The starting design was an antibody Fv modelled against an SRPBCC domain-containing protein from Janibacter anophelis. It lay along a helical stretch of the target, with VL reaching across to the N-terminal strand. All structures and binding effects described here were predicted, and none were measured.

Target sequence: MSTIQDTIERTITVDAPLERVWGLVAEPGWWINTGTLTEHTITWDGDVAAVTDPTHGTFHIRRVEVREPEYIAWRWAAGGTEEGKQVLDTLCEFFVRPTAKGVEVRVVESGWAGFEDTPFVRDNHAANVEGWETEMAALERALVA

Starting design: VH: EVQLVESGGGLVQPGGSLRLSCAASGFSDVPLFMHWVRQAPGKGLEWVGWIDPDTGATDYADSVKGRFTISADTSKNTAYLQMNSLRAEDTAVYYCARGRRILLYWGQGTLVTVSS VL: DIQMTQSPSSLSASVGDRVTITCRASQDISSFLAWYQQKPGKAPKLLIYSVDYLWSGVPSRFSGSGSGTDFTLTISSLQPEDFATYYCQQLFDYPLTFGQGTKVEIK

Backbone model:
């Protein structure tokens, strides 16, 4: 029925110390930007981080699970939260492990197949596929700089 | 249903000008660019340029820089391609397309023929 | 500019055949690749984005694979409506560039 693939996945390997990689990967909403890692205003209420980006506004994202320094998971609204729009609540999982070639970071964003198949959902899925490639490249640049 | 409709194609002499329009309807609120892509008869696809209708930012292929200008009127959901100093090699079907780098939606195209 | 080279330029196939089209980038473009289908007299249509994500409404007989510089589009069992020209496109950097196309014709 749904033609939208449930998962978006991207993997990079970064030549940086594990602690530095984890520090950035574990920052709530680090991926919310326009292609370069941006300083955010972050306020916490329990497990929910209110992350404010100058361009995209404020996202309320829930930290679901942390297994430092190897795994962190968040729930967020992939298309934002505007009144009258469908909320695209997805699970973003980050896997971090050292390898012989550097520290591997893998993102898996899932839950897309559960949404009503609309132009909004299809366009956001395509945008998030592009987005993760862009943001993972930005993460690498920030870590090796 | 997302639709893109080009208009304004036709026959023009070398050195002439022509303005193409691309009317969009049924699109989502996802911020996407409007692109122009052309295809010369019997040839492949060539990206011409894009506009971000929200900011007015543009970019162009080297083959058209300085001669073509892309603009948008957000109140009409329409993008425009102003083509000046036209050359025979500009003869092509001109498509508008909507997307960021992935060209998600395409119009049916409008033919521009540059011939004396 | 990133150049995209498709192979073959054309092929003849029968309904039911498995068809494989390749695309090579002049530099590493990671997974930044899309495939389009174009029928004569019609606009291109998106088939696959970012190597292996099928666009809405695209039949499951279409699949993509590859990374880096070498990419493949596969049609597992060719249907009459699949006779068309196929283009790859890199999504990595501007200017966006396309392969020269692969025409799939009836044998």
């Amino acid at each position: 029925m749904s033609t939208i693939q449930d998962t978006i996945e991207r993997t990079i390997t970064v030549d940086a110390p594990l602690e530095r990689v984890w520090g950035l990967v574990a920052e709530p909403g680090w991926w919310i930007n326009t292609g370069t890692l941006t300083e955010h205003t972050i306020t916490w209420d329990g497990d929910v981080a209110a992350v404010t980006d100058p361009t995209h506004g404020t996202f309320h994202i829930r930290r679901v699970e942390v297994r430092e320094p190897e795994y962190i998971a968040w729930r967020w609204a992939a298309g934002g939260t505007e009144e009258g729009k469908q909320v695209l609540d997805t699970l973003c999982e980050f896997f971090v492990r050292p390898t012989a070639k550097g520290v591997e970071v893998r993102v898996v964003e899932s839950g897309w197949a559960g949404f009503e198949d609309t132009p909004f959902v299809r366009d956001n899925h395509a945008a998030n596929v592009e987005g993760w490639e862009t943001e993972m490249a930005a993460l690498e640049r920030a870590l090796v700089a | 249903e997302v639709q893109l409709v080009e208009s304004g194609g036709g026959l023009v002499q070398p050195g002439g000008s022509l303005r193409l329009s691309c009317a969009a309807s049924g699109f989502s609120d996802v911020p996407l660019f409007m692109h122009w892509v052309r295809q010369a008869p019997g040839k492949g696809l060539e990206w011409v340029g894009w506009i971000d209708p929200d900011t007015g930012a543009t970019d162009y292929a080297d083959s058209v820089k300085g001669r073509f200008t892309i603009s948008a009127d957000t109140s009409k959901n329409t993008a425009y391609l102003q083509m000046n100093s036209l050359r025979a090699e500009d003869t092509a079907v001109y498509y508008c397309a909507r997307g960021r780098r992935i060209l998600l939606y395409w119009g049916q195209g409008t033919l521009v023929t540059v011939s004396s | 500019d990133i150049q995209m080279t498709q192979s073959p330029s054309s092929l003849s196939a029968s309904v039911g055949d498995r068809v494989t089209i390749t695309c090579r980038a002049s530099q590493d473009i990671s997974s930044f690749l899309a495939w389009y289908q174009q029928k004569p007299g019609k606009a291109p249509k998106l088939l696959i984005y970012s190597v292996d994500y099928l666009w809405s409404g695209v039949p499951s007989r279409f699949s993509g694979s590859g990374s880096g510089t070498d990419f493949t589009l596969t049609i597992s069992s060719l249907q009459p409506e699949d006779f068309a020209t196929y283009y790859c496109q890199q999504l990595f950097d501007y200017p966006l560039t396309f392969g020269q196309g692969t025409k799939v014709e009836i044998k």

Numbering runs sequentially along each chain. Binder residues are marked VH or VL, and unmarked residues belong to the target.

CDR-H1 lay against P119, F120 and D123 and formed a salt bridge with K85, while CDR-H3 met D123, A126 and E130. CDR-L1 reached R10 and E133, and CDR-L2 spanned from I8 and E9 to R122 and V129. Each trial was built on the best design so far, called the reference, and compared with it.

Trial 1 changed S to F at VH position 28 (CDR-H1) and R to Q at VH position 101 (CDR-H3). The pair made predicted binding far worse. VH S28 had rested against P119 and F120 and hydrogen-bonded to D123, while VH R101 had bonded to T134 and, through its backbone, E130. Phenylalanine cannot replace serine's hydroxyl, but the variant could not be placed reliably, leaving the cause uncertain.

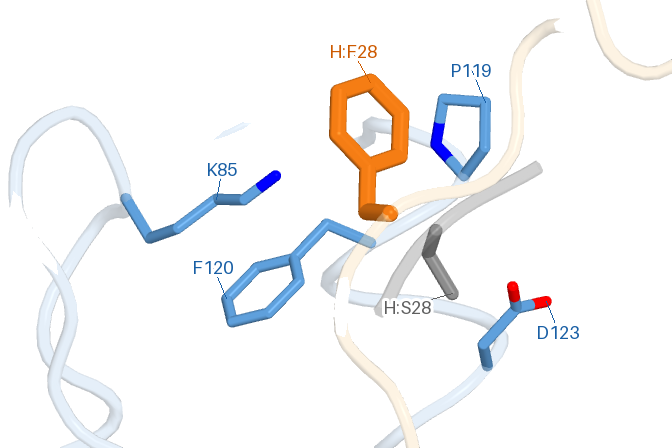
S to F at VH position 28 near K85, P119, F120 and D123, with the old side chain gray, the new one orange and target residues blue. In every panel, a dashed line is a polar contact in that particular model; the text goes by what most predictions agree on, which may be fewer bonds.

Trial 2 combined R to N at VH position 100 with Y to F at VH position 105, both in CDR-H3. In the model, this seemed to hurt binding severely. VH R100 had only grazed E130, whereas VH Y105 had packed against D123 and hydrogen-bonded to it. No dependable pose emerged, though losing a hydroxyl and a positive charge beside this acidic surface could have contributed.

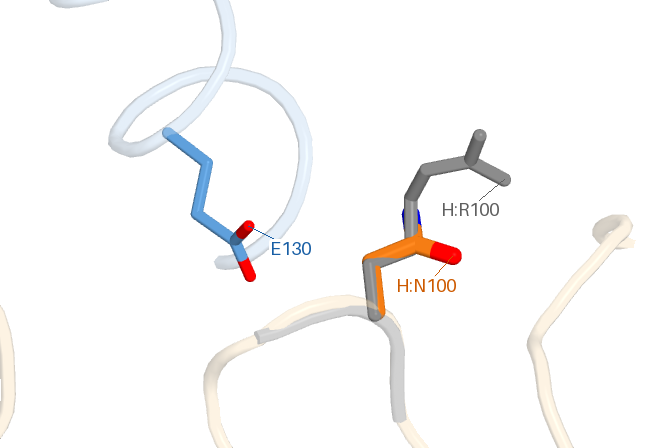
R to N at VH position 100 near E130, with the variant overlaid on the earlier design's pose.

Trial 3 changed V to L at VH position 30 (CDR-H1) and W to E at VL position 55 (CDR-L2). Computationally, the variant bound far less favorably than the reference. VH V30 had nestled against F120 and D123, and VL W55 against R122. Glutamate offers arginine an opposite charge but lacks tryptophan's broad face. With the new pose unresolved, neither substitution could be singled out.

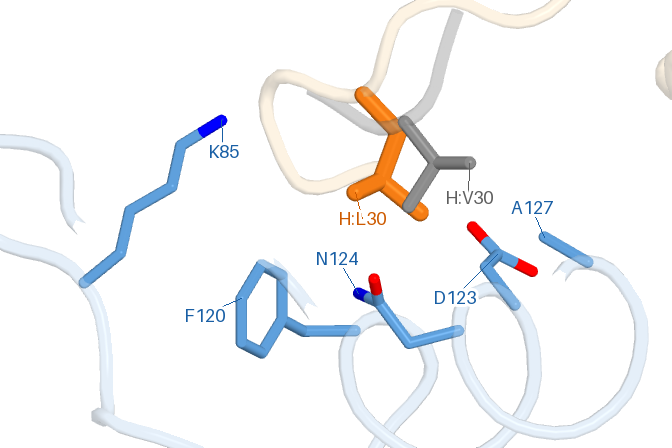
V to L at VH position 30 near K85, F120, D123, N124 and A127.

Trial 4 paired V to I at VH position 30 with Y to L at VH position 105. Predicted binding fell far below the reference's, and the pose was again uncertain. Both original residues had touched D123. Isoleucine may have crowded that spot, and leucine could not supply tyrosine's hydrogen bond.

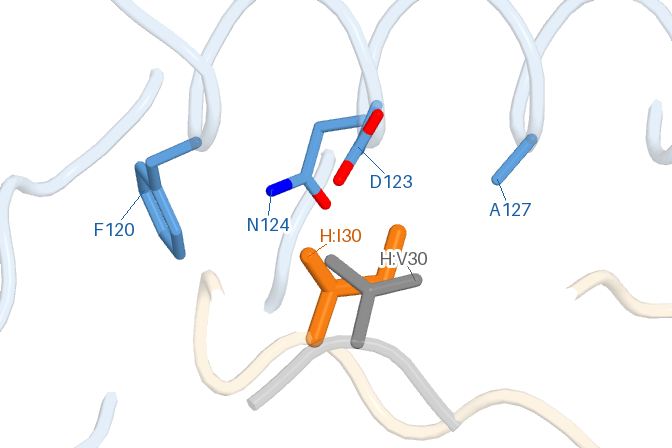
V to I at VH position 30 near F120, D123, N124 and A127.

Trial 5 changed F to Q at VL position 32, in CDR-L1. The predicted effect was an improvement, and this became the reference. Both side chains packed against E133, but a polar amide plausibly suited that carboxylate better than a nonpolar ring. Elsewhere, VH V30 gained contact with N124, and the VL L54 backbone bonded to Q5.

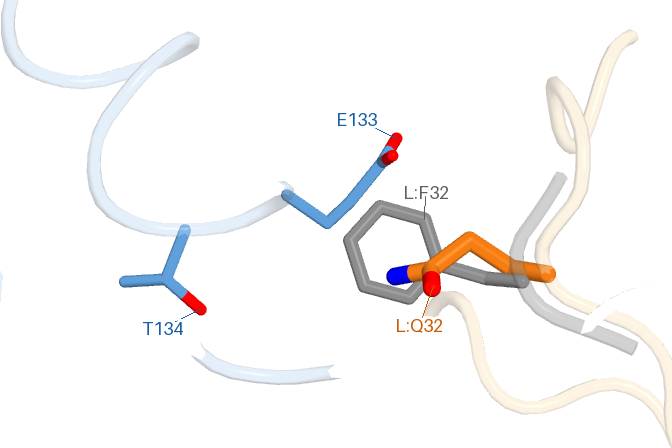
F to Q at VL position 32 near E133 and T134.

Trial 6 changed R to Q at VH position 101 and L to Q at VL position 54 (CDR-L2). It underperformed the reference in predicted binding. Both positions kept their backbone bonds, to E130 and Q5 respectively, and VL Q54 added a hydrogen bond to S2. However, VH V30 lost N124 and VH I102 lost its backbone bond to E130, perhaps outweighing that gain.

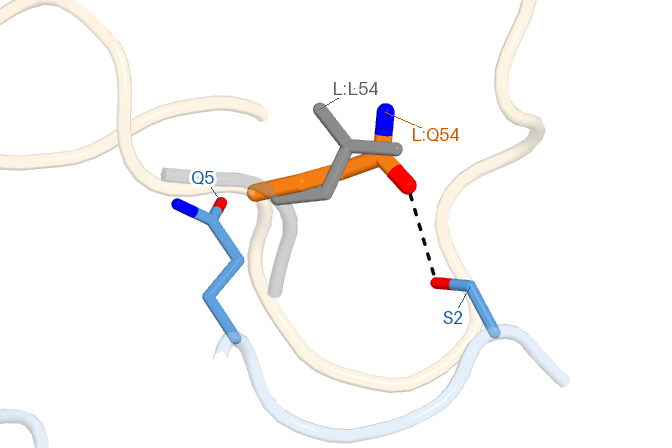
L to Q at VL position 54 near S2 and Q5.

Trial 7 changed L to F at VH position 32 (CDR-H1) and D to N at VL position 52 (CDR-L2). Together they made the design bind better in the model, and both were carried forward. The larger VH F32 kept leucine's contact with D123 and also reached A127. VL N52 merely brushed Q5, as before, but removed a negative charge near an acidic target. Either could have helped, despite some packing lost at P119 and F120.

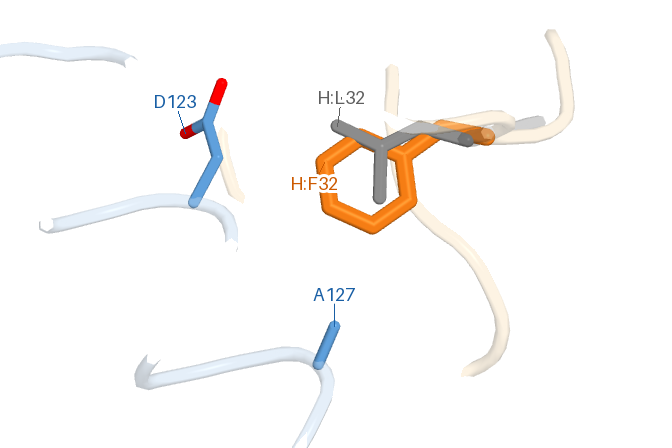
L to F at VH position 32 near D123 and A127.

Trial 8 changed S to R at VH position 28 and D to E at VH position 29, both in CDR-H1. This appeared to weaken predicted binding. VH R28 made no lasting contact, giving up serine's hold on F120 and D123. VH D29 had formed a salt bridge with K85 despite the nearby negative E82, but the longer glutamate only skimmed K85 and F120. Short side chains seemed to fit this loop better.

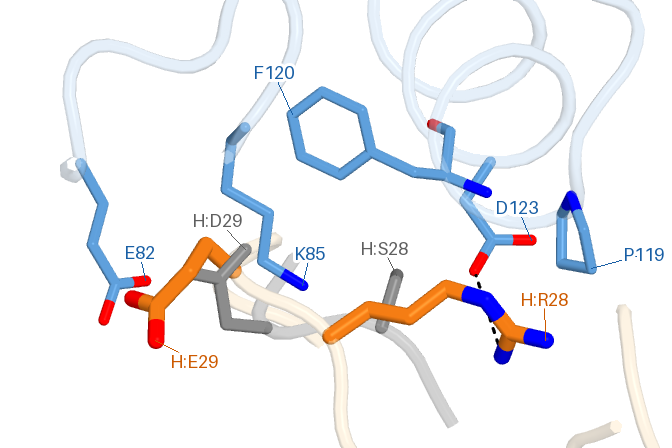
S to R at VH position 28 and D to E at VH position 29 near E82, K85, P119, F120 and D123.

Trial 9 changed R to N at VH position 101. Computationally, it bound comparably to the reference, which stayed in place. Asparagine lost arginine's packing against E130 but kept the backbone hydrogen bond, suggesting that a long, positive side chain was not essential here.

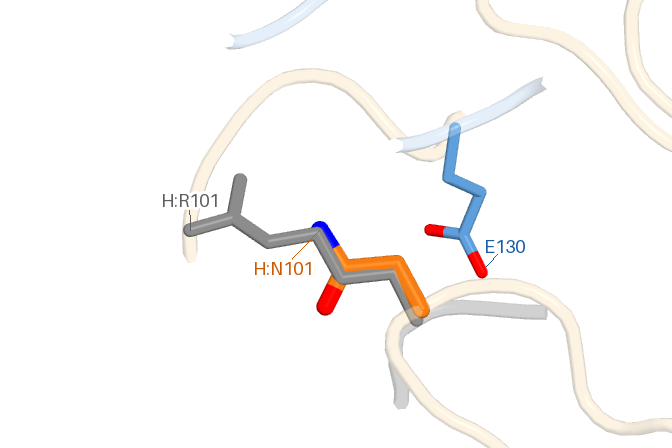
R to N at VH position 101 near E130.

Trial 10 changed R to T at VH position 98, at the base of CDR-H3. Predicted binding was worse than the reference's. Neither residue touched the target consistently. Yet VH S28 lost F120, VH F32 lost A127 and VH I102 lost its backbone bond to E130, although VH D29 gained F120. Arginine may have supported the loops or supplied favorable charge from a distance.

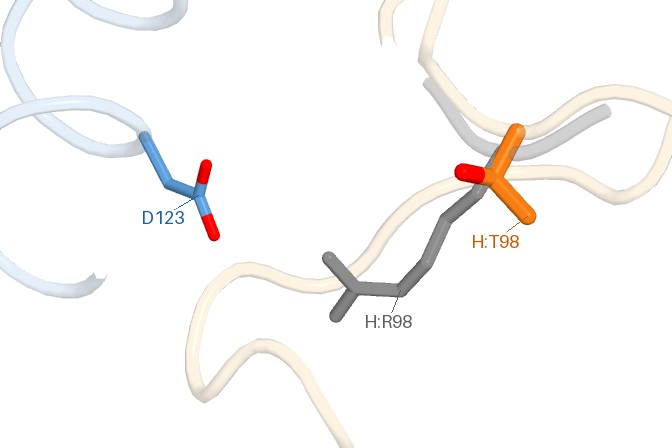
R to T at VH position 98 near D123.

Trial 11 changed S to E at VH position 28 and S to A at VL position 31 (CDR-L1). The predicted effect was a reduction in binding. VH E28 packed against P119 and F120 but lost serine's bond to D123, whose charge would be expected to repel it. VL position 31 remained marginal, while neighboring VL S30 lost a hydrogen bond to E133.

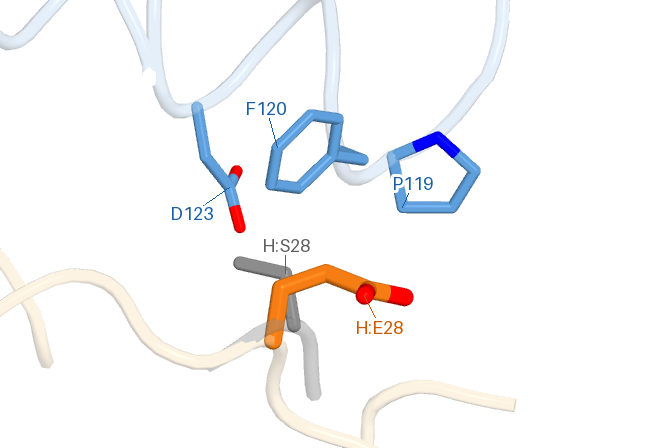
S to E at VH position 28 near P119, F120 and D123.

Trial 12 changed R to K at VH position 101 and L to F at VL position 54. It outperformed the reference in predicted binding and replaced it. VH K101 stopped packing against E130, both positions kept their backbone bonds, and VL N52 gained a backbone bond to Q5. Phenylalanine may have settled CDR-L2 against the target's N-terminus, although its contribution was not isolated.

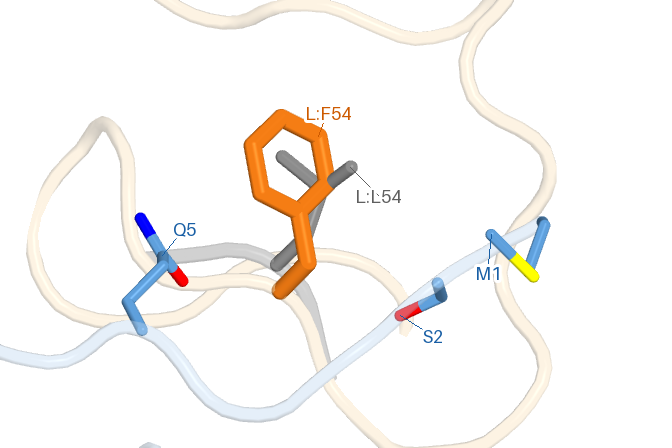
L to F at VL position 54 near M1, S2 and Q5.

Trial 13 changed V to T at VH position 30 and F back to L at VL position 54. These made predicted binding worse. VH T30 kept valine's contact with D123 and added a hydrogen bond to N124, while VL L54 retained the backbone bond to Q5. VL also gained contacts with Q5 and S2, so the contacts did not explain the decline.

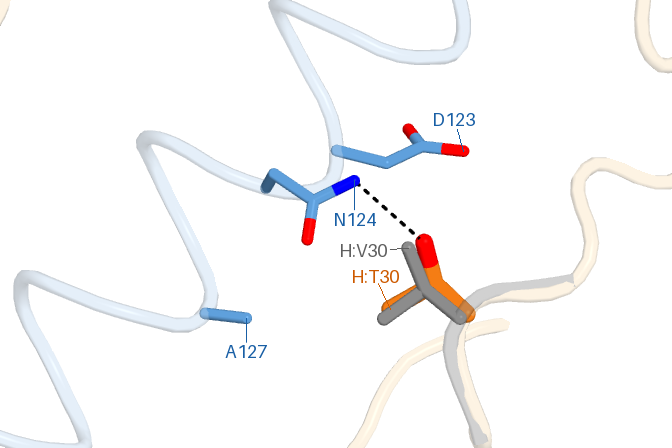
V to T at VH position 30 near D123, N124 and A127.

Trial 14 changed I to V at VH position 102 (CDR-H3) and L to H at VL position 91 (CDR-L3). The pair seemed to help binding in the model and became the reference. VH V102 still packed against E130 but lacked isoleucine's backbone bond. VL H91 lightly touched E130, where leucine had made no steady contact. A polar ring might suit that acidic neighbor, but with VL Y49 also losing H125, the contacts offered no clear explanation.

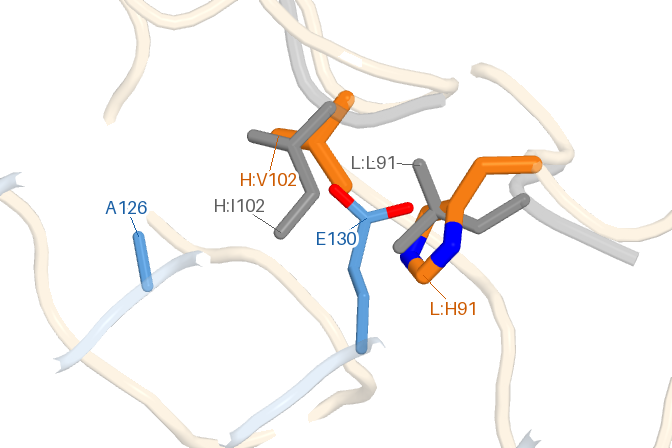
I to V at VH position 102 and L to H at VL position 91 near A126 and E130.

Trial 15 changed V to L at VH position 102 and Y to I at VL position 53 (CDR-L2). Computationally, it bound far less favorably than the reference. VH L102 restored the backbone bond to E130. However, VL Y53 had bridged I8 and V129 while hydrogen-bonding to the E9 backbone, and isoleucine kept only V129. VL N52 and VL F54 also lost their bonds to Q5, suggesting that tyrosine had anchored the loop.

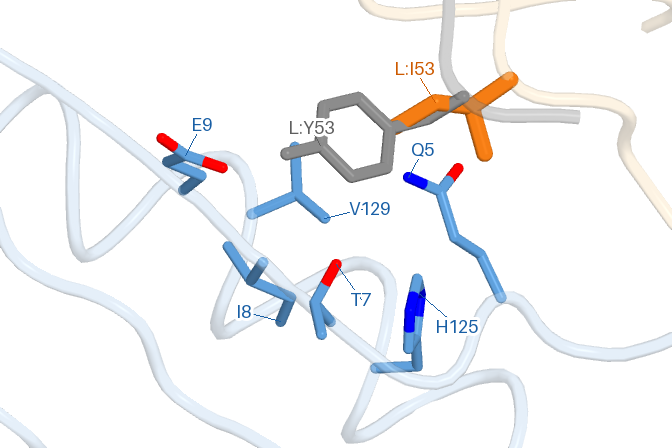
Y to I at VL position 53 near Q5, T7, I8, E9, H125 and V129.

The best design came from trial 14. It carried VH F32, K101 and V102 with VL Q32, N52, F54 and H91. Its interface was modelled with confidence, and it was predicted to bind far better than the start.

Final design: VH: EVQLVESGGGLVQPGGSLRLSCAASGFSDVPFFMHWVRQAPGKGLEWVGWIDPDTGATDYADSVKGRFTISADTSKNTAYLQMNSLRAEDTAVYYCARGRKVLLYWGQGTLVTVSS VL: DIQMTQSPSSLSASVGDRVTITCRASQDISSQLAWYQQKPGKAPKLLIYSVNYFWSGVPSRFSGSGSGTDFTLTISSLQPEDFATYYCQQHFDYPLTFGQGTKVEIK

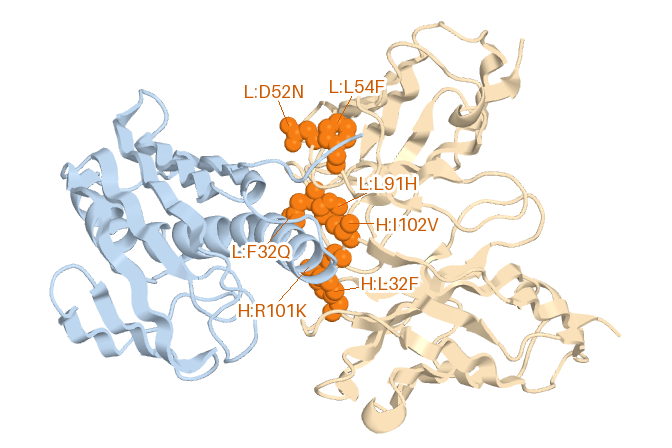
The final complex, with the target pale blue, the binder pale orange and side chains that differ from the start as orange spheres.

Overall, the predictions favored a binder that surrounded D123 with hydroxyls from VH S28 and VH Y105 and nonpolar packing from VH V30 and VH F32, with the short acid VH D29 facing K85. Near E130 they accepted arginine, asparagine or lysine at VH position 101, each bonding through its backbone, and the best design placed VH V102 and VL H91 alongside. Beside E133 they preferred polar VL Q32 to phenylalanine. In CDR-L2 they favored aromatic residues, with VL Y53 linking strand to helix, VL W55 against R122, and the backbones of VL F54 and the neutral VL N52 holding Q5.

The predictions argued against enlarging VH positions 28 to 30, replacing either of those tyrosines or the tryptophan, and removing VH R98 despite its lack of steady contact. Except for VL Q32, VH R98 and the tolerance of VH N101, these preferences rested on paired substitutions, so they remain tentative for any single position.